# A nanobody against a Chryseobacterium YqaJ domain protein

This site asks a binder to cover nonpolar side chains, satisfy backbone groups along a strand and accommodate nearby charges, all within one patch. Burying nonpolar surface is generally favorable, but a polar group that loses its water needs a new partner. The target is a YqaJ viral recombinase domain-containing protein from Chryseobacterium, of which the sequence below may be a single domain, and the binder is a nanobody (VHH).

Target sequence: MLPTYSPTLEETEVFQALDFEGLDNLQEVKTDAQIKREKWEKSRLGIFSGSEIIKLCGYETKSELPDGAYTYISEKVYEIVFGEKYKGDIFESEDILRGRKYELQAVAAVEKETNISFSFTGENQKFFKRGGFGSTPDGLSKMYSLETKCPNFVNHNNFKRMKKGEDLKKIEKKYWLQVQSEMYCTKRDKAIFASFYVNEKTGYTDLFWIIVNKCEKTQEFIQERVNMANIEKRKQVRTYKKPVIID

Starting nanobody: QVQLVESGGGLVQAGGSLRLSCAASGRTSSSYGIGWFRQAQGKEREFVATIRGELGLTYYTNSVKGRFTISRDDATNTVYLQMNSLKPEDTAIYYCAANENQGSGRLEGPGLADYWGQGTQVTVSS

Predicted structure:
């Protein structure tokens, strides 16, 4: 009998009624959240993503891929050829760990402040493909894609200096490119960029958010670099026997 | 190159009401935050209320919550401050202020304003 979806993650986390015998068949005991995570991960194999797109972009004044792009391309070639995510030497920054821990709280804070409901949040996240790459926004509404960050205090305070969404380009080019990629991939003309600070010692929180408009020039630049990278990626995949096709 | 013109100030008895208007002209857009500050005799200019961007979100200083209501007429680029249950402590010059603000960036400090109106006097007698 195939397991049915559980109604909540809390129920699956407290399931322990099958804690010993059910775990002997690991592929048969996966939680609904694990199934959703694996589907999302499989949907991204071999495909460049908006969160990492800066690796393809380099300086806007140059017409060629930056040297660092070829490492990123190689990782995607691996994923196509072998059908699994590339796992090199991984260092997870404090920012990445905080983002993982506080993402849903950040989304909820934005929803409360703006009165906008977002879909495709948390475990329901979706990889939106367009133009030869994809993006996973932290949420999507009728008018907005949502990107949240949970930075340290210094970086949070720097984001709060923004008066308009376009200031993001000067403050953190990586996030500017990510947000533009998310709008492109989801066909949205606007995004909400949010910085959610949490002081873990005191429980103090602070939310900053701002509307970022689509920039066609930036999106064209991203597309140009994605096209160049995809040509190289496809060329390299052809050098291996029996490649795994992800698209 | 935004111009802000306040009107509606005057003298009123405690417990009364006034409605201030701020007409915005020039290079305005729906992304501008527009709000009200006030400056009592001998005090620094302080934030009162703001209405922001295309979402129309409103924020108030604590001393006016429940008594003052900020609103916006996008067709006329006019922002209103309805002031009810006025107290002598509300006596001040009321200034309209604006900045470009498409999100949670606030007009809470006078240093955050890009544009100012000339001010309108509100006097609340006891």
């Amino acid at each position: 009998m195939l397991p049915t979806y559980s109604p909540t993650l809390e129920e699956t986390e407290v399931f322990q009624a099958l804690d010993f015998e059910g775990l002997d068949n690991l592929q048969e005991v996966k939680t609904d959240a694990q199934i959703k995570r694996e589907k999302w991960e499989k949907s991204r194999l071999g495909i460049f993503s908006g969160s990492e797109i800066i690796k393809l972009c380099g300086y806007e004044t140059k017409s060629e891929l930056p040297d660092g792009a070829y490492t990123y391309i190689s990782e995607k070639v691996y994923e196509i050829v072998f059908g699994e995510k590339y796992k090199g030497d991984i260092f997870e920054s404090e920012d990445i760990l905080r983002g993982r821990k506080y993402e849903l709280q950040a989304v909820a804070a934005v929803e409360k402040e703006t009165n906008i409901s977002f879909s495709f949040t948390g475990e329901n996240q979706k990889f939106f493909k367009r133009g030869g790459f994809g993006s996973t926004p932290d949420g999507l509404s009728k008018m907005y894609s949502l990107e949240t960050k949970c930075p340290n205090f210094v970086n949070h305070n720097n984001f709060k200096r923004m008066k308009k969404g376009e200031d993001l380009k000067k403050i953190e080019k990586k996030y500017w490119l990510q947000v533009q990629s998310e709008m492109y991939c989801t066909k949205r003309d606007k995004a909400i960029f949010a910085s959610f600070y949490v002081n873990e010692k005191t429980g103090y929180t602070d939310l900053f958010w701002i509307i970022v408009n689509k920039c066609e020039k930036t999106q064209e630049f991203i597309q140009e670099r994605v096209n160049m990278a995809n040509i190289e990626k496809r060329k390299q995949v052809r050098t291996y026997k029996k490649p795994v096709i992800i698209d | 190159q935004v111009q802000l013109v306040e009107s509606g100030g005057g003298l009123v008895q405690a417990g009364g009401s006034l409605r201030l208007s701020c007409a915005a002209s020039g290079r305005t857009s729906s992304s501008y935050g527009i709000g009200w500050f006030r400056q009592a005799q001998g005090k620094e200019r302080e934030f009162v209320a703001t209405i922001r961007g295309e979402l129309g979100l409103t924020y108030y200083t604590n001393s006016v919550k429940g008594r003052f209501t900020i609103s916006r007429d996008d067709a006329t680029n006019t922002v209103y401050l309805q002031m009810n249950s006025l107290k002598p402590e509300d006596t001040a010059i009321y200034y309209c202020a604006a900045n470009e603000n498409q999100g949670s960036g606030r007009l809470e400090g006078p240093g955050l304003a890009d544009y100012w109106g000339q001010g309108t006097q509100v006097t609340v007698s006891s």

All structures are modelled, and effects on binding are computed rather than measured. Numbering is sequential along each chain and follows no antibody scheme. Each variant is made from the incumbent, the best design so far, and compared with it.

In the starting model, CDR2 residue E54 forms a hydrogen bond to target Y144 and a salt bridge with target K190. Binder L55 rests against target T114, I116, Y144 and W209, and binder L57 also meets W209. In CDR3, Q102 and S104 pair backbone to backbone with target I211 and W209, respectively.

## CDR3 beside target K163 and the W209 strand

D114Y, in CDR3, scores below the starting design. The aspartate only grazes target K163, and the variant cannot be placed reliably on the target. Losing a negative charge near a lysine may be the cost, since electrostatic attraction does not require close contact.

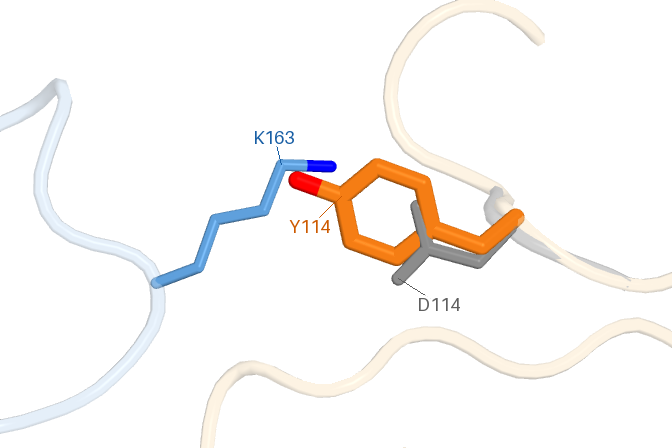
D114Y laid onto the incumbent's pose near target K163, with the old side chain gray, the new one orange and target residues blue. Only one of the repeated predictions is pictured each time, with dashes for its possible hydrogen bonds; only those that persist from model to model count as bonds in the text.

G103I, also in CDR3, is predicted to impair binding. The glycine lies in marginal contact with target W209, I210 and I211, and the model finds no dependable pose with isoleucine. Although these neighbors are nonpolar, a branched side chain may crowd the strand or restrict the loop shape needed for backbone pairing.

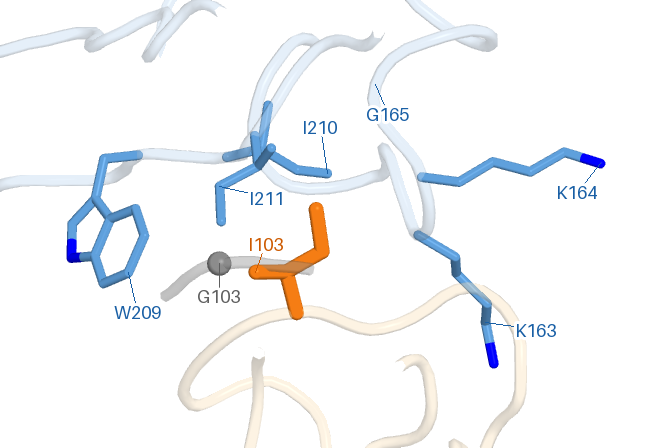
G103I laid onto the incumbent's pose, with target K163 to G165 and W209 to I211.

## CDR2 and the interface margins

With L57R in CDR2, computed binding goes down. The leucine lies against target W209, while the arginine variant has no trustworthy placement. Trading a compact hydrocarbon for a long, charged side chain plausibly gives poorer cover for the indole ring.

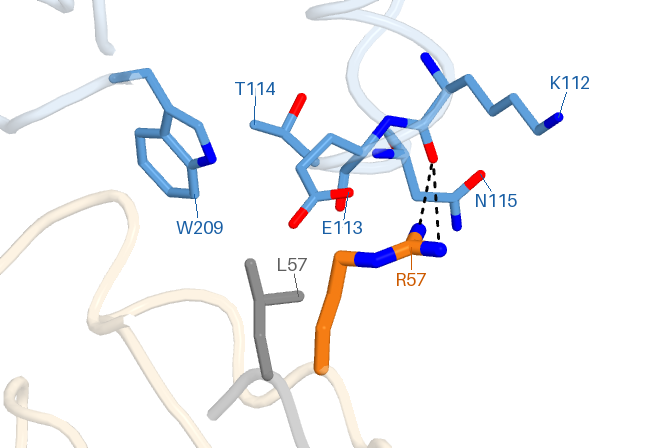
L57R with target K112, E113, T114, N115 and W209.

The CDR3 edit L112I is inferior by the score. The leucine has no persistent target contact, and the variant's pose is uncertain, so contacts do not explain the result.

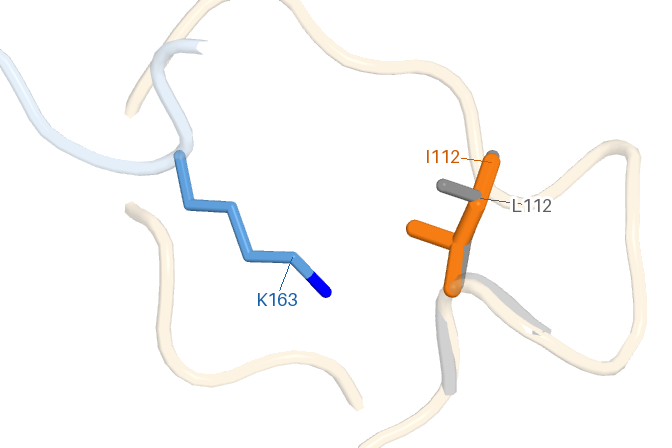
L112I laid onto the incumbent's pose, with target K163.

Y59F, in CDR2, is expected to reduce affinity. The tyrosine just brushes target E113, and no reliable pose emerges for phenylalanine. The edit removes only a hydroxyl, which suggests that a polar group is useful here, although no hydrogen bond to the target is seen.

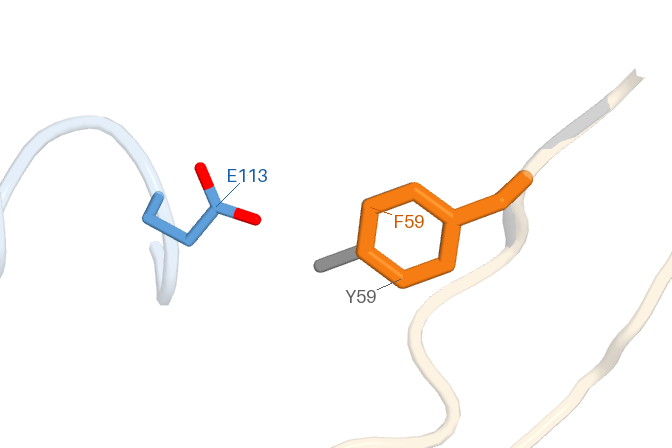
Y59F laid onto the incumbent's pose, with target E113.

## The CDR3 backbone pairing

Q102D scores below the incumbent, which is still the starting design. The glutamine's backbone hydrogen-bonds to that of target I211, and the variant's contacts cannot be established. Aspartate has the same backbone groups but is generally less suited to extended strands, so it may disturb the pairing indirectly.

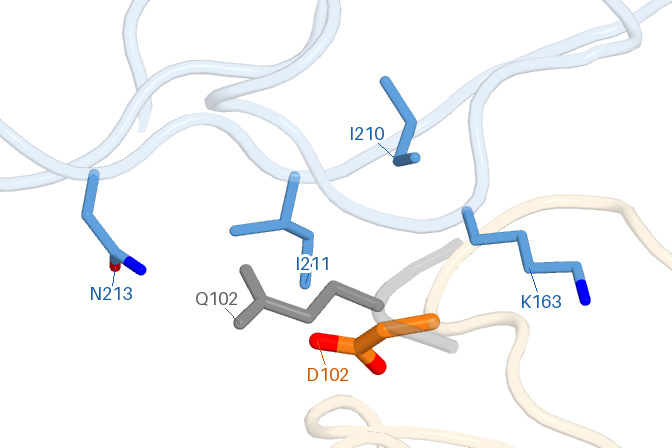
Q102D with target K163, I210, I211 and N213.

Computed binding goes down with S104V. The serine nestles against target F208 and W209 and hydrogen-bonds to the W209 backbone, whereas the valine variant has no well-defined pose. A small polar side chain probably fits this close approach better than a branched one that cannot form hydrogen bonds.

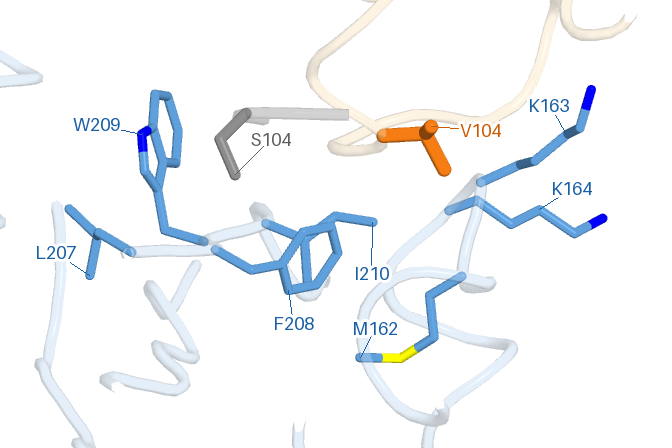
S104V laid onto the incumbent's pose, with target M162 to K164 and L207 to I210.

## The rim near target E113, K163 and K164

Y59S, in CDR2, scores about level with the incumbent and is not carried forward. The tyrosine's contact with target E113 is slight, and the serine variant cannot be positioned with confidence. Read alongside Y59F, this tentatively suggests that polarity matters more here than the aromatic ring.

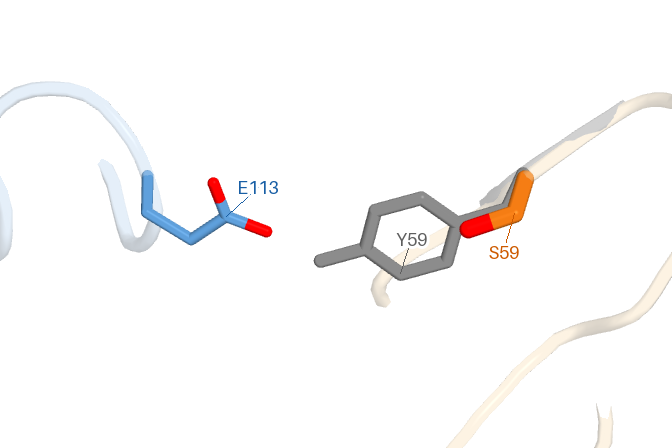
Y59S laid onto the incumbent's pose, with target E113.

N99G, in CDR3, is predicted to impair binding. The asparagine has no regular partner on the target and the variant's placement is unresolved, so contacts offer no explanation. Glycine may make the loop more flexible and thus costlier to order.

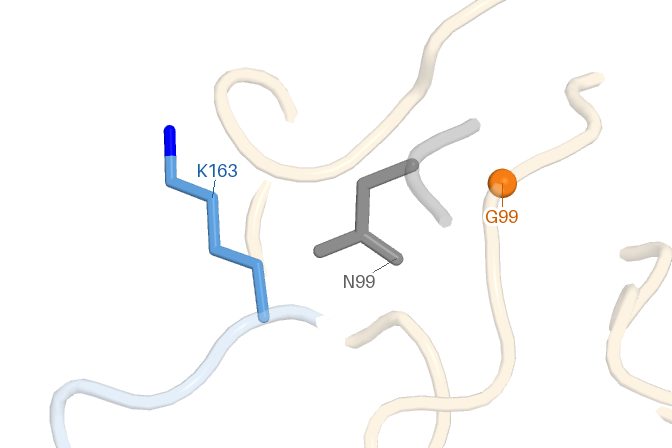
N99G with target K163.

L112D, in CDR3, scores above the starting design and becomes the incumbent. Neither leucine nor aspartate holds a lasting target contact, but binder Q102 gains a backbone-to-backbone hydrogen bond with target K163. The aspartate may shift the loop or complement the nearby target lysines, offering a charge that neither leucine nor isoleucine has.

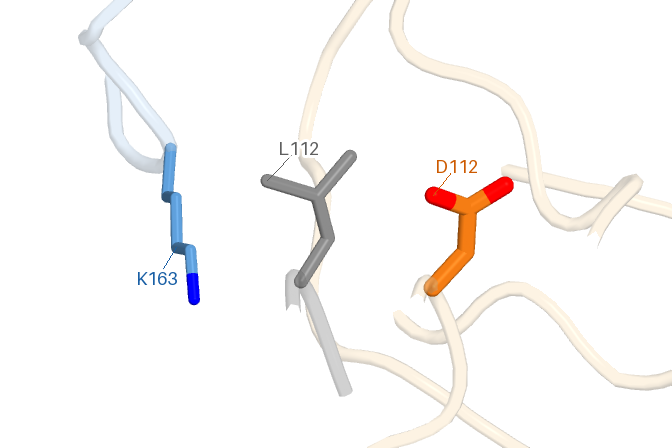
L112D with target K163.

Adding E100D in CDR3 is expected to reduce affinity relative to the new incumbent. The glutamate forms a salt bridge with target K164, and the variant yields no convincing pose. Aspartate keeps the charge but is one methylene shorter, so it may reach the lysine less easily in this arrangement of the loop.

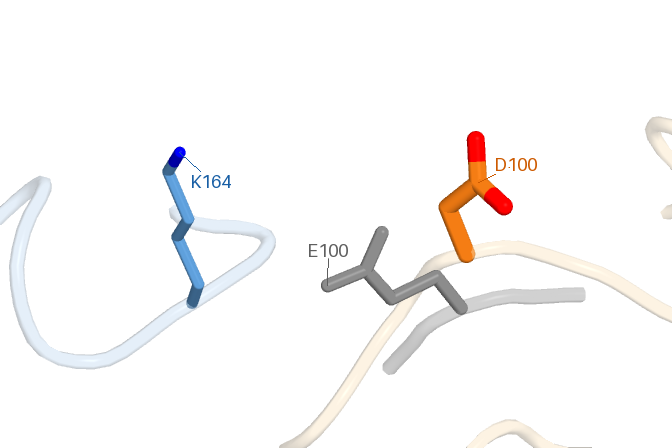
E100D with target K164.

## The surface around target Y144 and W209

The combination of E54Y in CDR2 with G103I, S104I and D114W in CDR3 scores far below the incumbent. It removes the carboxylate that engages target Y144 and K190, enlarges both small residues beside the W209 strand and takes away an acid near target K163. The model cannot settle on a pose. G103I is already unfavorable alone, and S104I and D114W resemble earlier unfavorable edits, but the loss cannot be assigned to any one change.

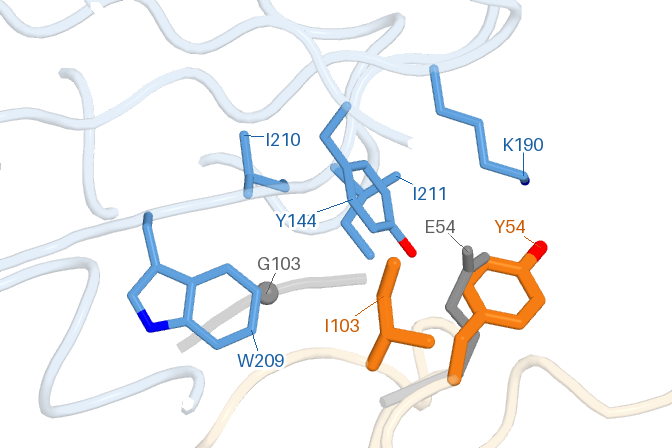
E54Y and G103I laid onto the incumbent's pose, with target Y144, K190 and W209 to I211.

R52H, in CDR2, is predicted to improve binding and joins L112D in the incumbent. The arginine forms a salt bridge with target E113. Histidine instead sits against target W209, while binder L57 loses its contact with that tryptophan. A compact ring beside the indole may be worth more than the ion pair, whose attraction is partly offset by the cost of shedding water and immobilizing a long side chain.

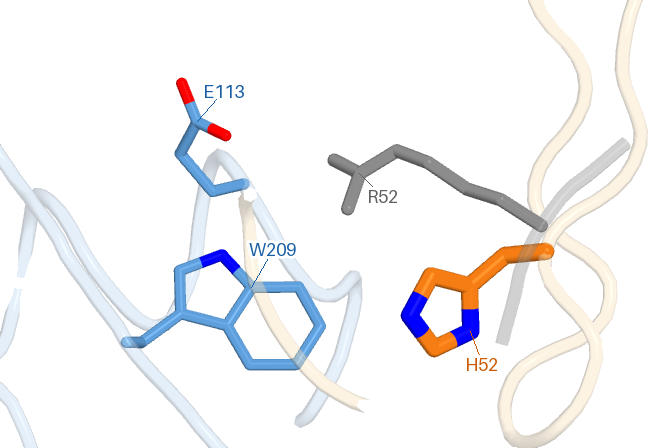
R52H with target E113 and W209.

## CDR3 and the target segment from K160 to K164

Together, T28S in CDR1 and N99D, E100D and G105R in CDR3 are superior by the score, and all are carried forward. Positions 99 and 105 have no persistent target contact beforehand. Now D99 forms a salt bridge with target K163, while R105 hydrogen-bonds to the backbone of target K160 and M162 and lies along K163 and I210. Arginine suits such a spot because its tip donates hydrogen bonds to carbonyls and its stem can cover nonpolar atoms. Binder residue 28 remains without a steady partner, and residue 100, which by now only skims target K163, lightly touches K164 too as aspartate.

The pose also shifts. Binder L57 returns to target W209, and binder S104 leaves target F208, meets I210 and hydrogen-bonds to the K163 backbone. Binder Q102 loses its backbone pairing with target K163 and I211. The new contacts make D99 and R105 plausible contributors, but no edit is isolated here. E100D, unfavorable alone earlier, may be either tolerated in this pose or outweighed.

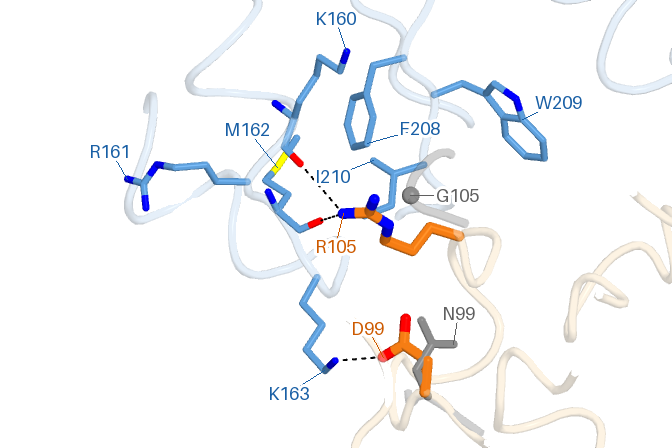
G105R and N99D, with the old binder laid onto the new pose beside target K160 to K163 and F208 to I210.

With R105F in CDR3, computed binding goes down sharply. The arginine engages the backbone of target K160 and M162 as well as the surface of K163 and I210, and the phenylalanine variant has no credible pose. A phenyl ring offers nonpolar surface but no hydrogen-bond donors, so the position seems to depend on arginine's polar tip or flexible reach.

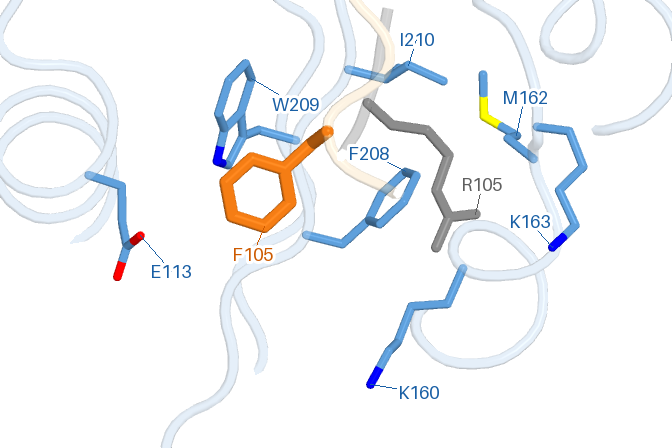
R105F with target E113, K160, M162, K163 and F208 to I210.

L107F, in CDR3, is expected to enhance affinity and is kept. Neither side chain makes steady contact with the target. Elsewhere, binder L55 loses target I116, and binder R105 loses its hydrogen bond to target K160 and sits close to the like charge of K163. These changes do not explain the gain, though the larger ring might support the loop from within the nanobody.

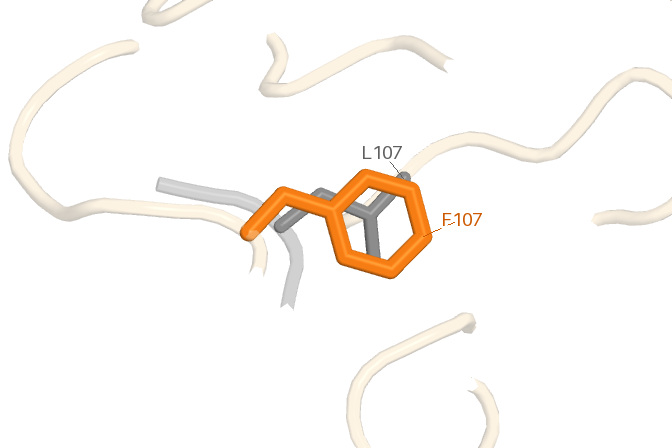
L107F, with no target residue near enough to be drawn.

## The whole interface

The best design overall carries T28S, R52H, N99D, E100D, G105R, L107F and L112D. It scores far above the starting design, and its interface is predicted with confidence.

Final nanobody: QVQLVESGGGLVQAGGSLRLSCAASGRSSSSYGIGWFRQAQGKEREFVATIHGELGLTYYTNSVKGRFTISRDDATNTVYLQMNSLKPEDTAIYYCAADDNQGSRRFEGPGDADYWGQGTQVTVSS

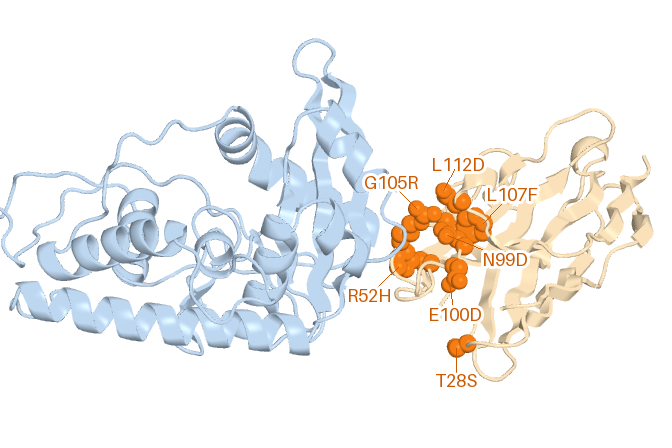
The final complex, with the target pale blue, the binder pale orange and side chains that differ from the start as orange spheres.

In CDR2, the predictions favor close cover for target W209, supplied by the H52 ring and the leucines L55 and L57, both of which also meet target T114. Beside them, the acidic E54 keeps its links to target Y144 and K190, although it is never edited alone.

In CDR3, the favored design is organized around target K163. Binder D99 and D114 form salt bridges with it, and D112 has a backbone hydrogen bond to it in the final model. The small, polar S104 hydrogen-bonds to the backbone of target K163 and I211, while binder Q102 rests against target K164. Position 105 favors arginine, which reaches the backbone of target M162 and covers K163 and I210. Phenylalanine is preferred to leucine at binder position 107 despite having no steady target contact.

The predictions argue against branched nonpolar side chains at binder positions 103 and 104, and against aromatic replacements for R105 or D114. In the starting design they also disfavor arginine at 57, phenylalanine at 59, glycine at 99, aspartate at 102 and isoleucine at 112. Overall, they favor nonpolar cover at target W209, small residues along its strand, and acids and hydrogen-bond donors around the target's K163 loop.